# A nanobody against a bacterial CENP-V/GFA domain

How can one binder grip a surface that mixes acidic side chains, exposed backbone and nonpolar patches? Polar groups need partners to replace the water they lose, while nonpolar groups need a close fit. A site on a bacterial CENP-V/GFA domain-containing protein poses both problems to a nanobody. Every structure and outcome here reflects a computer model's assessment of the interface, and none comes from an experiment.

Target sequence: MTEPNVRTGGCLCGAVRFSVPLDALHFSACHCAMCRRWGGGPMLAVDATAPVTWQGEDAIGRYRSSERAERCFCKHCGTSLFYYSIKKGQTVLNLGAFDDQDDFTMESQIFIDEKPPGYSFANETPTLTAADVYALYAADPS

Starting nanobody: QVQLVESGGGLVQAGGSLRLSCAASGSIADFELLGWYRQAPGKQRELVAAIFKHGRPLYADSVKGRFTLSRDNAKNTVYLQMNSLKPEDTAVYYCNVFRKGRYWGQGTQVTVSS

Folding the sequences together gives this model.
Amino acid sequence: MTEPNVRTGGCLCGAVRFSVPLDALHFSACHCAMCRRWGGGPMLAVDATAPVTWQGEDAIGRYRSSERAERCFCKHCGTSLFYYSIKKGQTVLNLGAFDDQDDFTMESQIFIDEKPPGYSFANETPTLTAADVYALYAADPS
Amino acid sequence: QVQLVESGGGLVQAGGSLRLSCAASGSIADFELLGWYRQAPGKQRELVAAIFKHGRPLYADSVKGRFTLSRDNAKNTVYLQMNSLKPEDTAVYYCNVFRKGRYWGQGTQVTVSS
Repeated sequence: MTEPNVRTGGCLCGAVRFSVPLDALHFSACHCAMCRRWGGGPMLAVDATAPVTWQGEDAIGRYRSSERAERCFCKHCGTSLFYYSIKKGQTVLNLGAFDDQDDFTMESQIFIDEKPPGYSFANETPTLTAADVYALYAADPS
Repeated sequence: QVQLVESGGGLVQAGGSLRLSCAASGSIADFELLGWYRQAPGKQRELVAAIFKHGRPLYADSVKGRFTLSRDNAKNTVYLQMNSLKPEDTAVYYCNVFRKGRYWGQGTQVTVSS
């Protein structure tokens, strides 16, 4: 029997901390315009497959970025922490907020048709367009 | 270079079933993405089902619970089992794989009569 892979993280100032059990250690890079504006680059997105345990939840700022989603950050230091799907109740954590990131691998890139031409990841990964993502997640695209 | 050949399409009445097959010219065990797209007349091609190398199958909401994606690595074949078919499933279905680029089959027509 293998132990659950519990991972931890938080914001720059320490006011917000989290822990989450993860079944797999992979992420997607989201190139959509909103992710790029919010974080200054593609969002390296880790889907929370189990409930997230928070400390310092009162320090979490929330911006309703669309009818379906919030972009959530530390009110004190500004660290971008997670995307929250309101309809699905789904938390998507920023890879950069995890304490130890070395074991995570990039599984895919999404919204590849929205990626500016000036950068590319050296990794060769599957890519999905915005239309592909909307087909898979019709009620809650990232 | 990977070649993909779809088969198994045809005409079926609503409520019926079809199984699509996609035979690959090389090993599919090392592909990073395997999947199916479809294109109805006058519409854009849309993703129907996909599986990443280490993941579970993912399905479009419109087919979830009715379609099942599977693979047989020994035969280098990807399958799409389509049950409870509806007229809106009528389309050309394309096999798709990703390995250092994206590759497409020629498509197979599925027509579901009401």

Residues are numbered sequentially along each chain, without an antibody numbering scheme. At the start, the binder's Glu32, Leu33, Phe52 and Phe98 gather around target Pro126. Binder Tyr37, Leu47, Leu58, Ala60 and Asp61 meet the helical region containing target Asp132, Ala135 and Leu136.

All replacements are in the binder. Each variant is compared with the parent sequence, meaning the best design so far.

## 1. Positions 58 and 100

Leucine 58 changes to valine and lysine 100 to tyrosine. In the parent, Leu58 of CDR2 rests against target Leu136, while Lys100 of CDR3 grazes target Glu124.

Predicted affinity decreases sharply, and the parent stays. The model cannot place the variant reliably, so its contacts are unknown. The shorter valine may fail to reach Leu136, but the tyrosine could also be responsible.

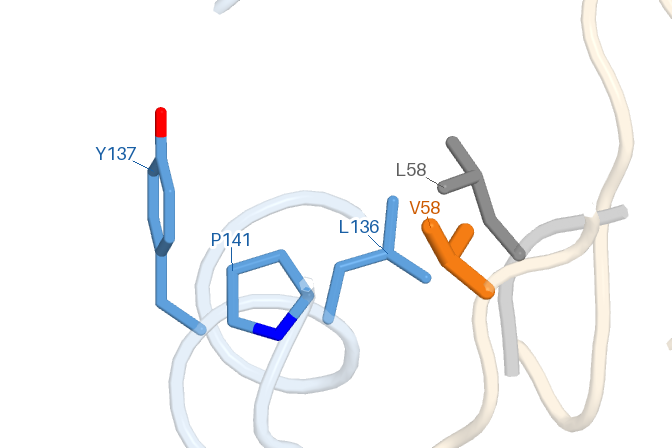
Leucine 58 to valine near target Leu136, Tyr137 and Pro141, with the old side chain in gray, the new in orange and target residues in blue. Here and below, any dashes link polar atoms that lie close in one sampled model; only those that persist from model to model count as bonds in the text.

## 2. Positions 32 and 54

Glutamate 32, a CDR1 residue lying against target Pro126, becomes aspartate. Histidine 54, in CDR2 and without a steady partner, becomes arginine.

The variant is predicted to bind better, and both replacements carry forward. Asp32 keeps the proline contact, while Arg54 lies against target His26 and hydrogen-bonds to it. Arginine's reach and its flat, hydrogen-donating tip plausibly explain the gain, although the shorter aspartate may contribute.

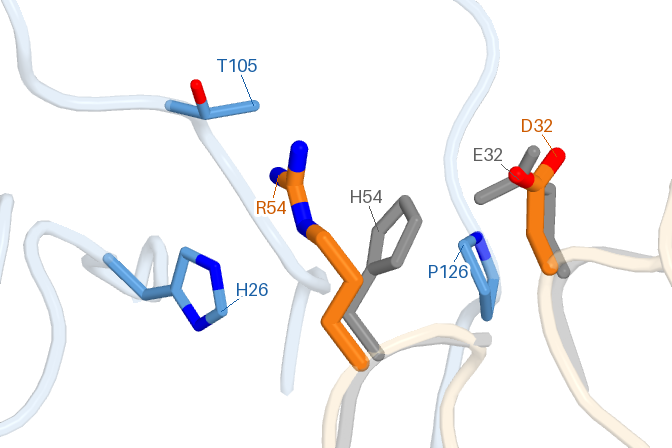
Glutamate 32 to aspartate and histidine 54 to arginine, with target His26, Thr105 and Pro126.

## 3. Positions 34, 58 and 100

This variant takes leucine 34 to methionine, leucine 58 to methionine and lysine 100 to asparagine. Leu34, in CDR1, has no steady target contact. Leu58 touches target Leu136, and Lys100 now sits against target Glu124.

Predicted affinity is essentially unchanged, so the parent is retained. Met34 stays out of the interface, Met58 preserves the Leu136 contact, and Asn100 lets go of Glu124. Unless effects cancel, a flexible hydrophobic chain seems to serve at 58, and the lysine contact seems dispensable.

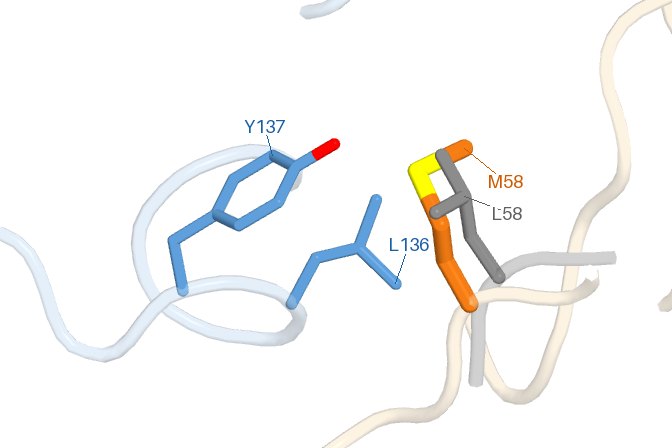
Leucine 58 to methionine, beside target Leu136 and Tyr137.

## 4. Positions 58 and 59

Leucine 58 becomes proline and its CDR2 neighbor, tyrosine 59, becomes phenylalanine. Both border target Leu136, the leucine closely and the tyrosine only marginally.

The modelled interface deteriorates greatly, and neither replacement is kept. Phe59 still grazes Leu136, but Pro58 loses it, and binder Arg54 separates from target His26. Proline restricts the backbone and lacks an amide hydrogen, so it may distort CDR2 well beyond its own position.

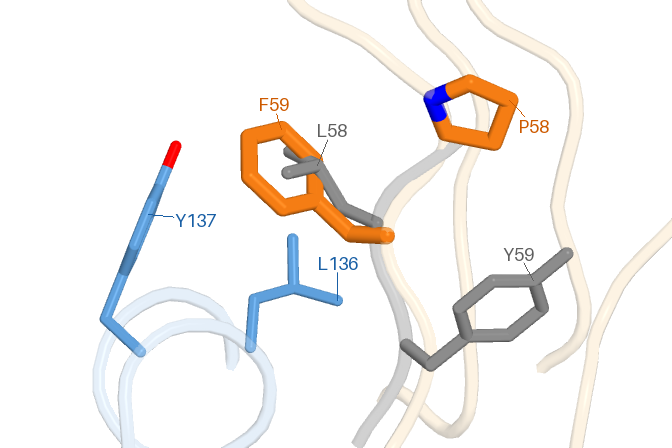
Leucine 58 to proline and tyrosine 59 to phenylalanine, with target Leu136 and Tyr137.

## 5. Positions 57, 99 and 102

The replacements are proline 57 to isoleucine in CDR2, with arginine 99 to leucine and arginine 102 to tyrosine in CDR3. Only Arg102 has a steady partner, hydrogen-bonding to the backbone of target Thr127.

Predicted affinity increases, making this the new parent. Tyr102 keeps the hydrogen bond, while Ile57 and Leu99 make no lasting target contact. The unchanged binder Arg56 gains a salt bridge to target Glu107. Removing the adjacent proline may let it turn toward that acid, though the three replacements cannot be separated.

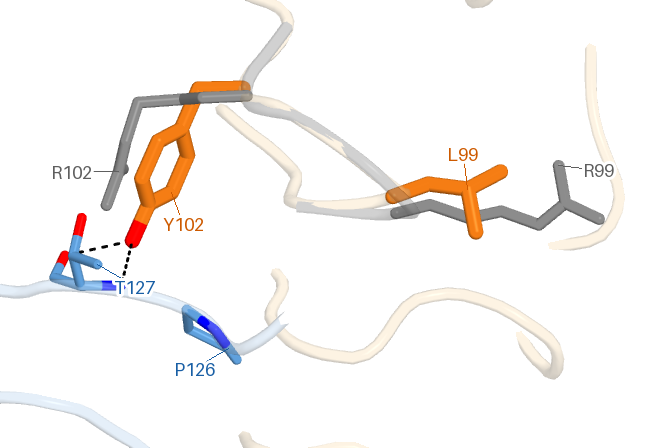
Arginine 102 to tyrosine and arginine 99 to leucine, with target Pro126 and Thr127.

## 6. Positions 52 and 58

Phenylalanine 52 changes to serine and leucine 58 to tyrosine. The CDR2 ring of Phe52 spans target Glu107, Ser108 and Pro126, while Leu58 covers target Leu136.

This variant is predicted to bind far worse and is set aside. No dependable binding arrangement emerges. Serine probably leaves a gap where the ring sat, and tyrosine may crowd Leu136. Either could be enough.

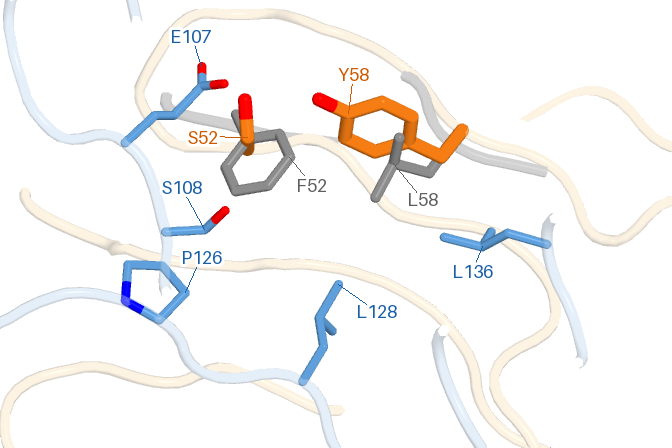
Leucine 58 to tyrosine and phenylalanine 52 to serine, overlaid on the parent's pose with target Glu107, Ser108, Pro126, Leu128 and Leu136.

## 7. Positions 32 and 54

Aspartate 32, against target Pro126, becomes serine. Arginine 54, hydrogen-bonded to target His26, becomes lysine.

Predicted affinity decreases, leaving the parent in place. Ser32 still meets Pro126, but Lys54 abandons His26 and merely brushes target Thr105. Binder Phe52 also loses Pro126. Lysine keeps the charge without the broad guanidinium group, suggesting that shape and hydrogen-bond geometry matter at 54. The serine may share the cost.

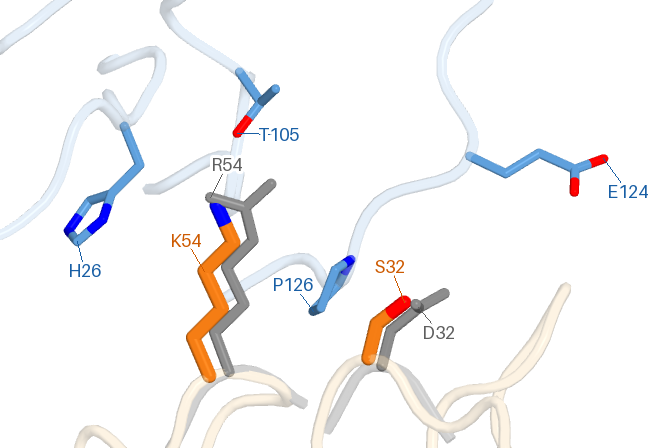
Arginine 54 to lysine and aspartate 32 to serine, with target His26, Thr105, Glu124 and Pro126.

## 8. Positions 56, 58 and 102

Here arginine 56 goes to asparagine, leucine 58 to aspartate and tyrosine 102 to glutamine. The old residues respectively pair with target Glu107, touch target Leu136 and hydrogen-bond to the backbone of target Thr127.

A steep fall in predicted affinity follows, and the parent stands. The variant's position on the target is too uncertain to read contacts. Asparagine cannot form a salt bridge, and aspartate would put a charge beside nonpolar Leu136, so several penalties may add up.

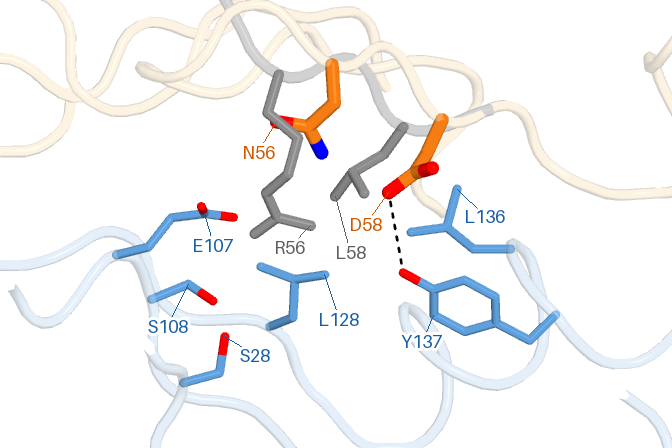
Leucine 58 to aspartate and arginine 56 to asparagine, with target Ser28, Glu107, Ser108, Leu128, Leu136 and Tyr137.

## 9. Positions 98 and 102

Two CDR3 aromatics change, phenylalanine 98 to leucine and tyrosine 102 to glutamate. Phe98 lies along target Glu124, Thr125 and Pro126, and Tyr102 bonds to the backbone of target Thr127.

The modelled interface deteriorates severely, so both are discarded. The model settles on no trustworthy complex. Leucine may cover this loop less well than a flat ring, and glutamate brings negative charge to an already acidic region.

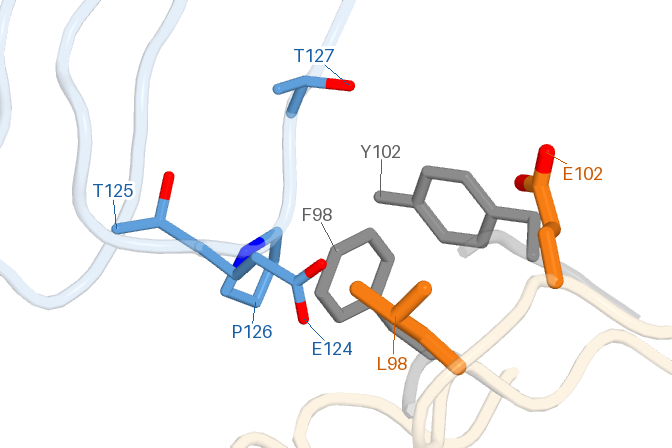
Phenylalanine 98 to leucine and tyrosine 102 to glutamate, along target Glu124, Thr125, Pro126 and Thr127.

## 10. Positions 54, 58 and 102

Arginine 54 returns to histidine, leucine 58 becomes methionine and tyrosine 102 returns to arginine. Their partners in the parent are target His26, Leu136 and the Thr127 backbone, respectively.

The variant is predicted to bind worse and is not adopted. His54 touches His26 without hydrogen-bonding, Met58 reaches both Leu136 and target Tyr137, and Arg102 retains the backbone bond. Binder Phe52 trades target Ser108 and Pro126 for Leu128. Since methionine appeared tolerated in variant 3, the lost His26 bond and shifted ring are likelier causes.

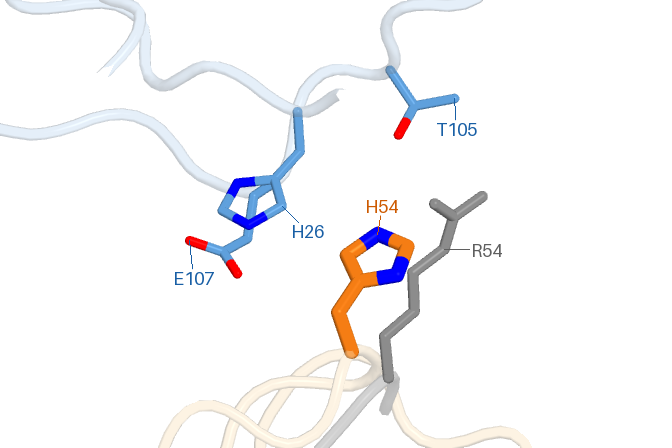
Arginine 54 to histidine, near target His26, Thr105 and Glu107.

## 11. Positions 54 and 56

Arginine 54 and arginine 56 each change to glutamine. The first hydrogen-bonds to target His26, and the second forms a salt bridge with target Glu107.

Predicted affinity drops markedly, and the arginines stay. Gln54 only skims His26 and Glu107, Gln56 only skims Glu107, and binder Phe52 loses target Ser108 and Pro126. Shorter, neutral amides apparently cannot anchor CDR2 here, which may also unseat the nearby ring.

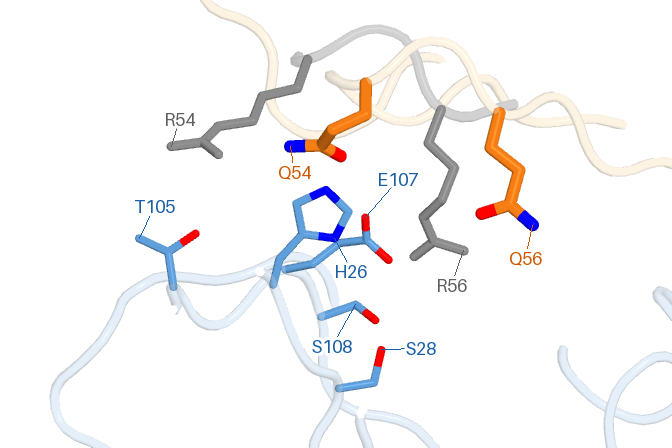
Arginines 54 and 56 to glutamine, with target His26, Ser28, Thr105, Glu107 and Ser108.

## 12. Positions 54, 59 and 100

This variant combines arginine 54 to methionine, tyrosine 59 to glycine and lysine 100 to valine. Arg54 bonds to target His26, whereas Tyr59 and Lys100 only graze target Leu136 and Glu124, respectively.

The modelled interface deteriorates, and the parent continues. Gly59 and Val100 keep those faint contacts, but Met54 finds no steady partner. Length without hydrogen-bond donors seems insufficient at 54, although glycine might also loosen the backbone.

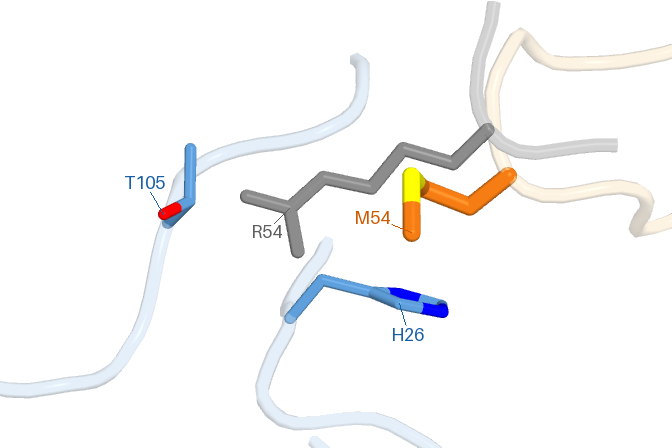
Arginine 54 to methionine, near target His26 and Thr105.

## 13. Positions 33 and 56

Leucine 33, in CDR1 against target Pro126, becomes proline. Arginine 56, paired with target Glu107, becomes phenylalanine.

Binding is predicted to be much worse, and neither replacement survives. The model finds no convincing placement. Phenylalanine offers Glu107 no countercharge, and proline may reshape CDR1, but their separate effects are unknown.

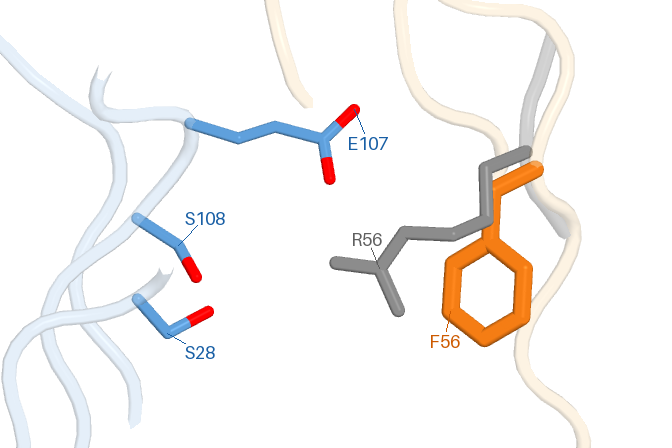
Arginine 56 to phenylalanine, overlaid on the parent's pose with target Ser28, Glu107 and Ser108.

## 14. Positions 59 and 101

Tyrosine 59, at the fringe of target Leu136, changes to leucine. Glycine 101, a CDR3 residue with no steady target contact, changes to lysine.

Predicted affinity increases, and this variant becomes the parent. Leu59 remains peripheral and Lys101 has no lasting partner, so their own contacts do not explain the gain. Binder Tyr102, however, now leans on target Pro126. Replacing the flexible glycine next door may help position that ring.

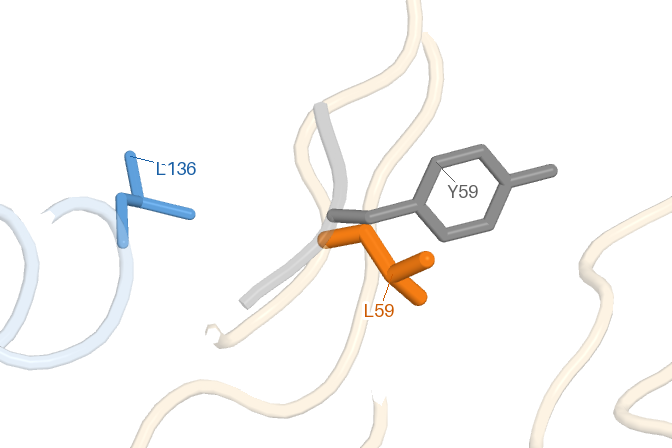
Tyrosine 59 to leucine, beside target Leu136.

## 15. Positions 54 and 102

Arginine 54 and tyrosine 102 each become asparagine. In this parent, Arg54 touches target Ala24, hydrogen-bonds to His26 and forms a salt bridge with Glu107. Tyr102 rests on target Pro126 and bonds to the Thr127 backbone.

The variant is predicted to bind far worse, so the parent is kept. Asn54 manages only a hydrogen bond to Glu107, and Asn102 loses steady contact. Framework Tyr37 also loses its hydrogen bond to target Asp132. Asparagine is probably too short to substitute at these positions.

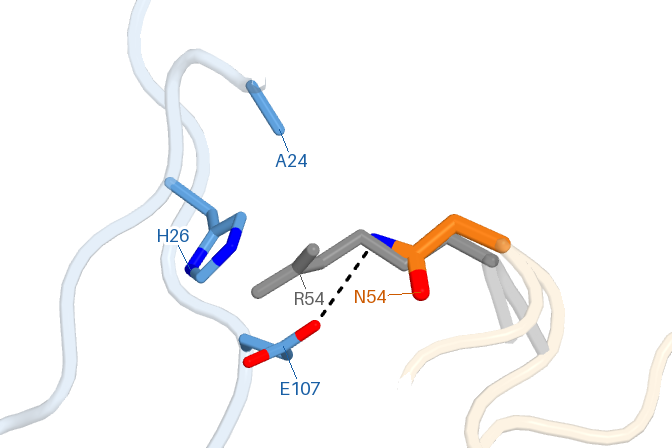
Arginine 54 to asparagine, with target Ala24, His26 and Glu107.

## The resulting design

The best design is variant 14, which accumulates Asp32, Arg54, Ile57, Leu59, Leu99, Lys101 and Tyr102. It is predicted to bind far better than the starting nanobody, with a confidently modelled interface.

Final nanobody: QVQLVESGGGLVQAGGSLRLSCAASGSIADFDLLGWYRQAPGKQRELVAAIFKRGRILLADSVKGRFTLSRDNAKNTVYLQMNSLKPEDTAVYYCNVFLKKYYWGQGTQVTVSS

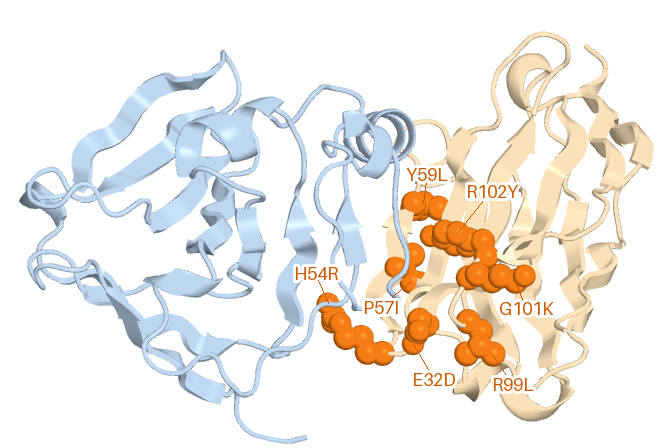
The whole final complex, with the target in pale blue, the binder in pale orange and side chains that differ from the start as orange spheres.

## What this target asks of a binder

The predictions favor arginines at binder positions 54 and 56, facing target His26 and Glu107. Around target Pro126, they favor nonpolar cover from Leu33, Phe52 and Phe98, together with a long residue at 102 that can bond to the Thr127 backbone. Tyrosine there also covers the proline.

Against target Leu136, the predictions favor leucine at 58, with methionine apparently tolerated. Framework Tyr37 and Asp61 supply hydrogen bonds to target Asp132 and the Ala135 backbone, while Leu47 and Ala60 add packing, though none of these four is varied.

The predictions disfavor losing either CDR2 arginine, shrinking the interface aromatics, introducing proline at 33 or 58, and placing an acid at 58 or 102. Because every variant combines replacements, these preferences are inferences, best supported where the pattern recurs, as at 54 and 58.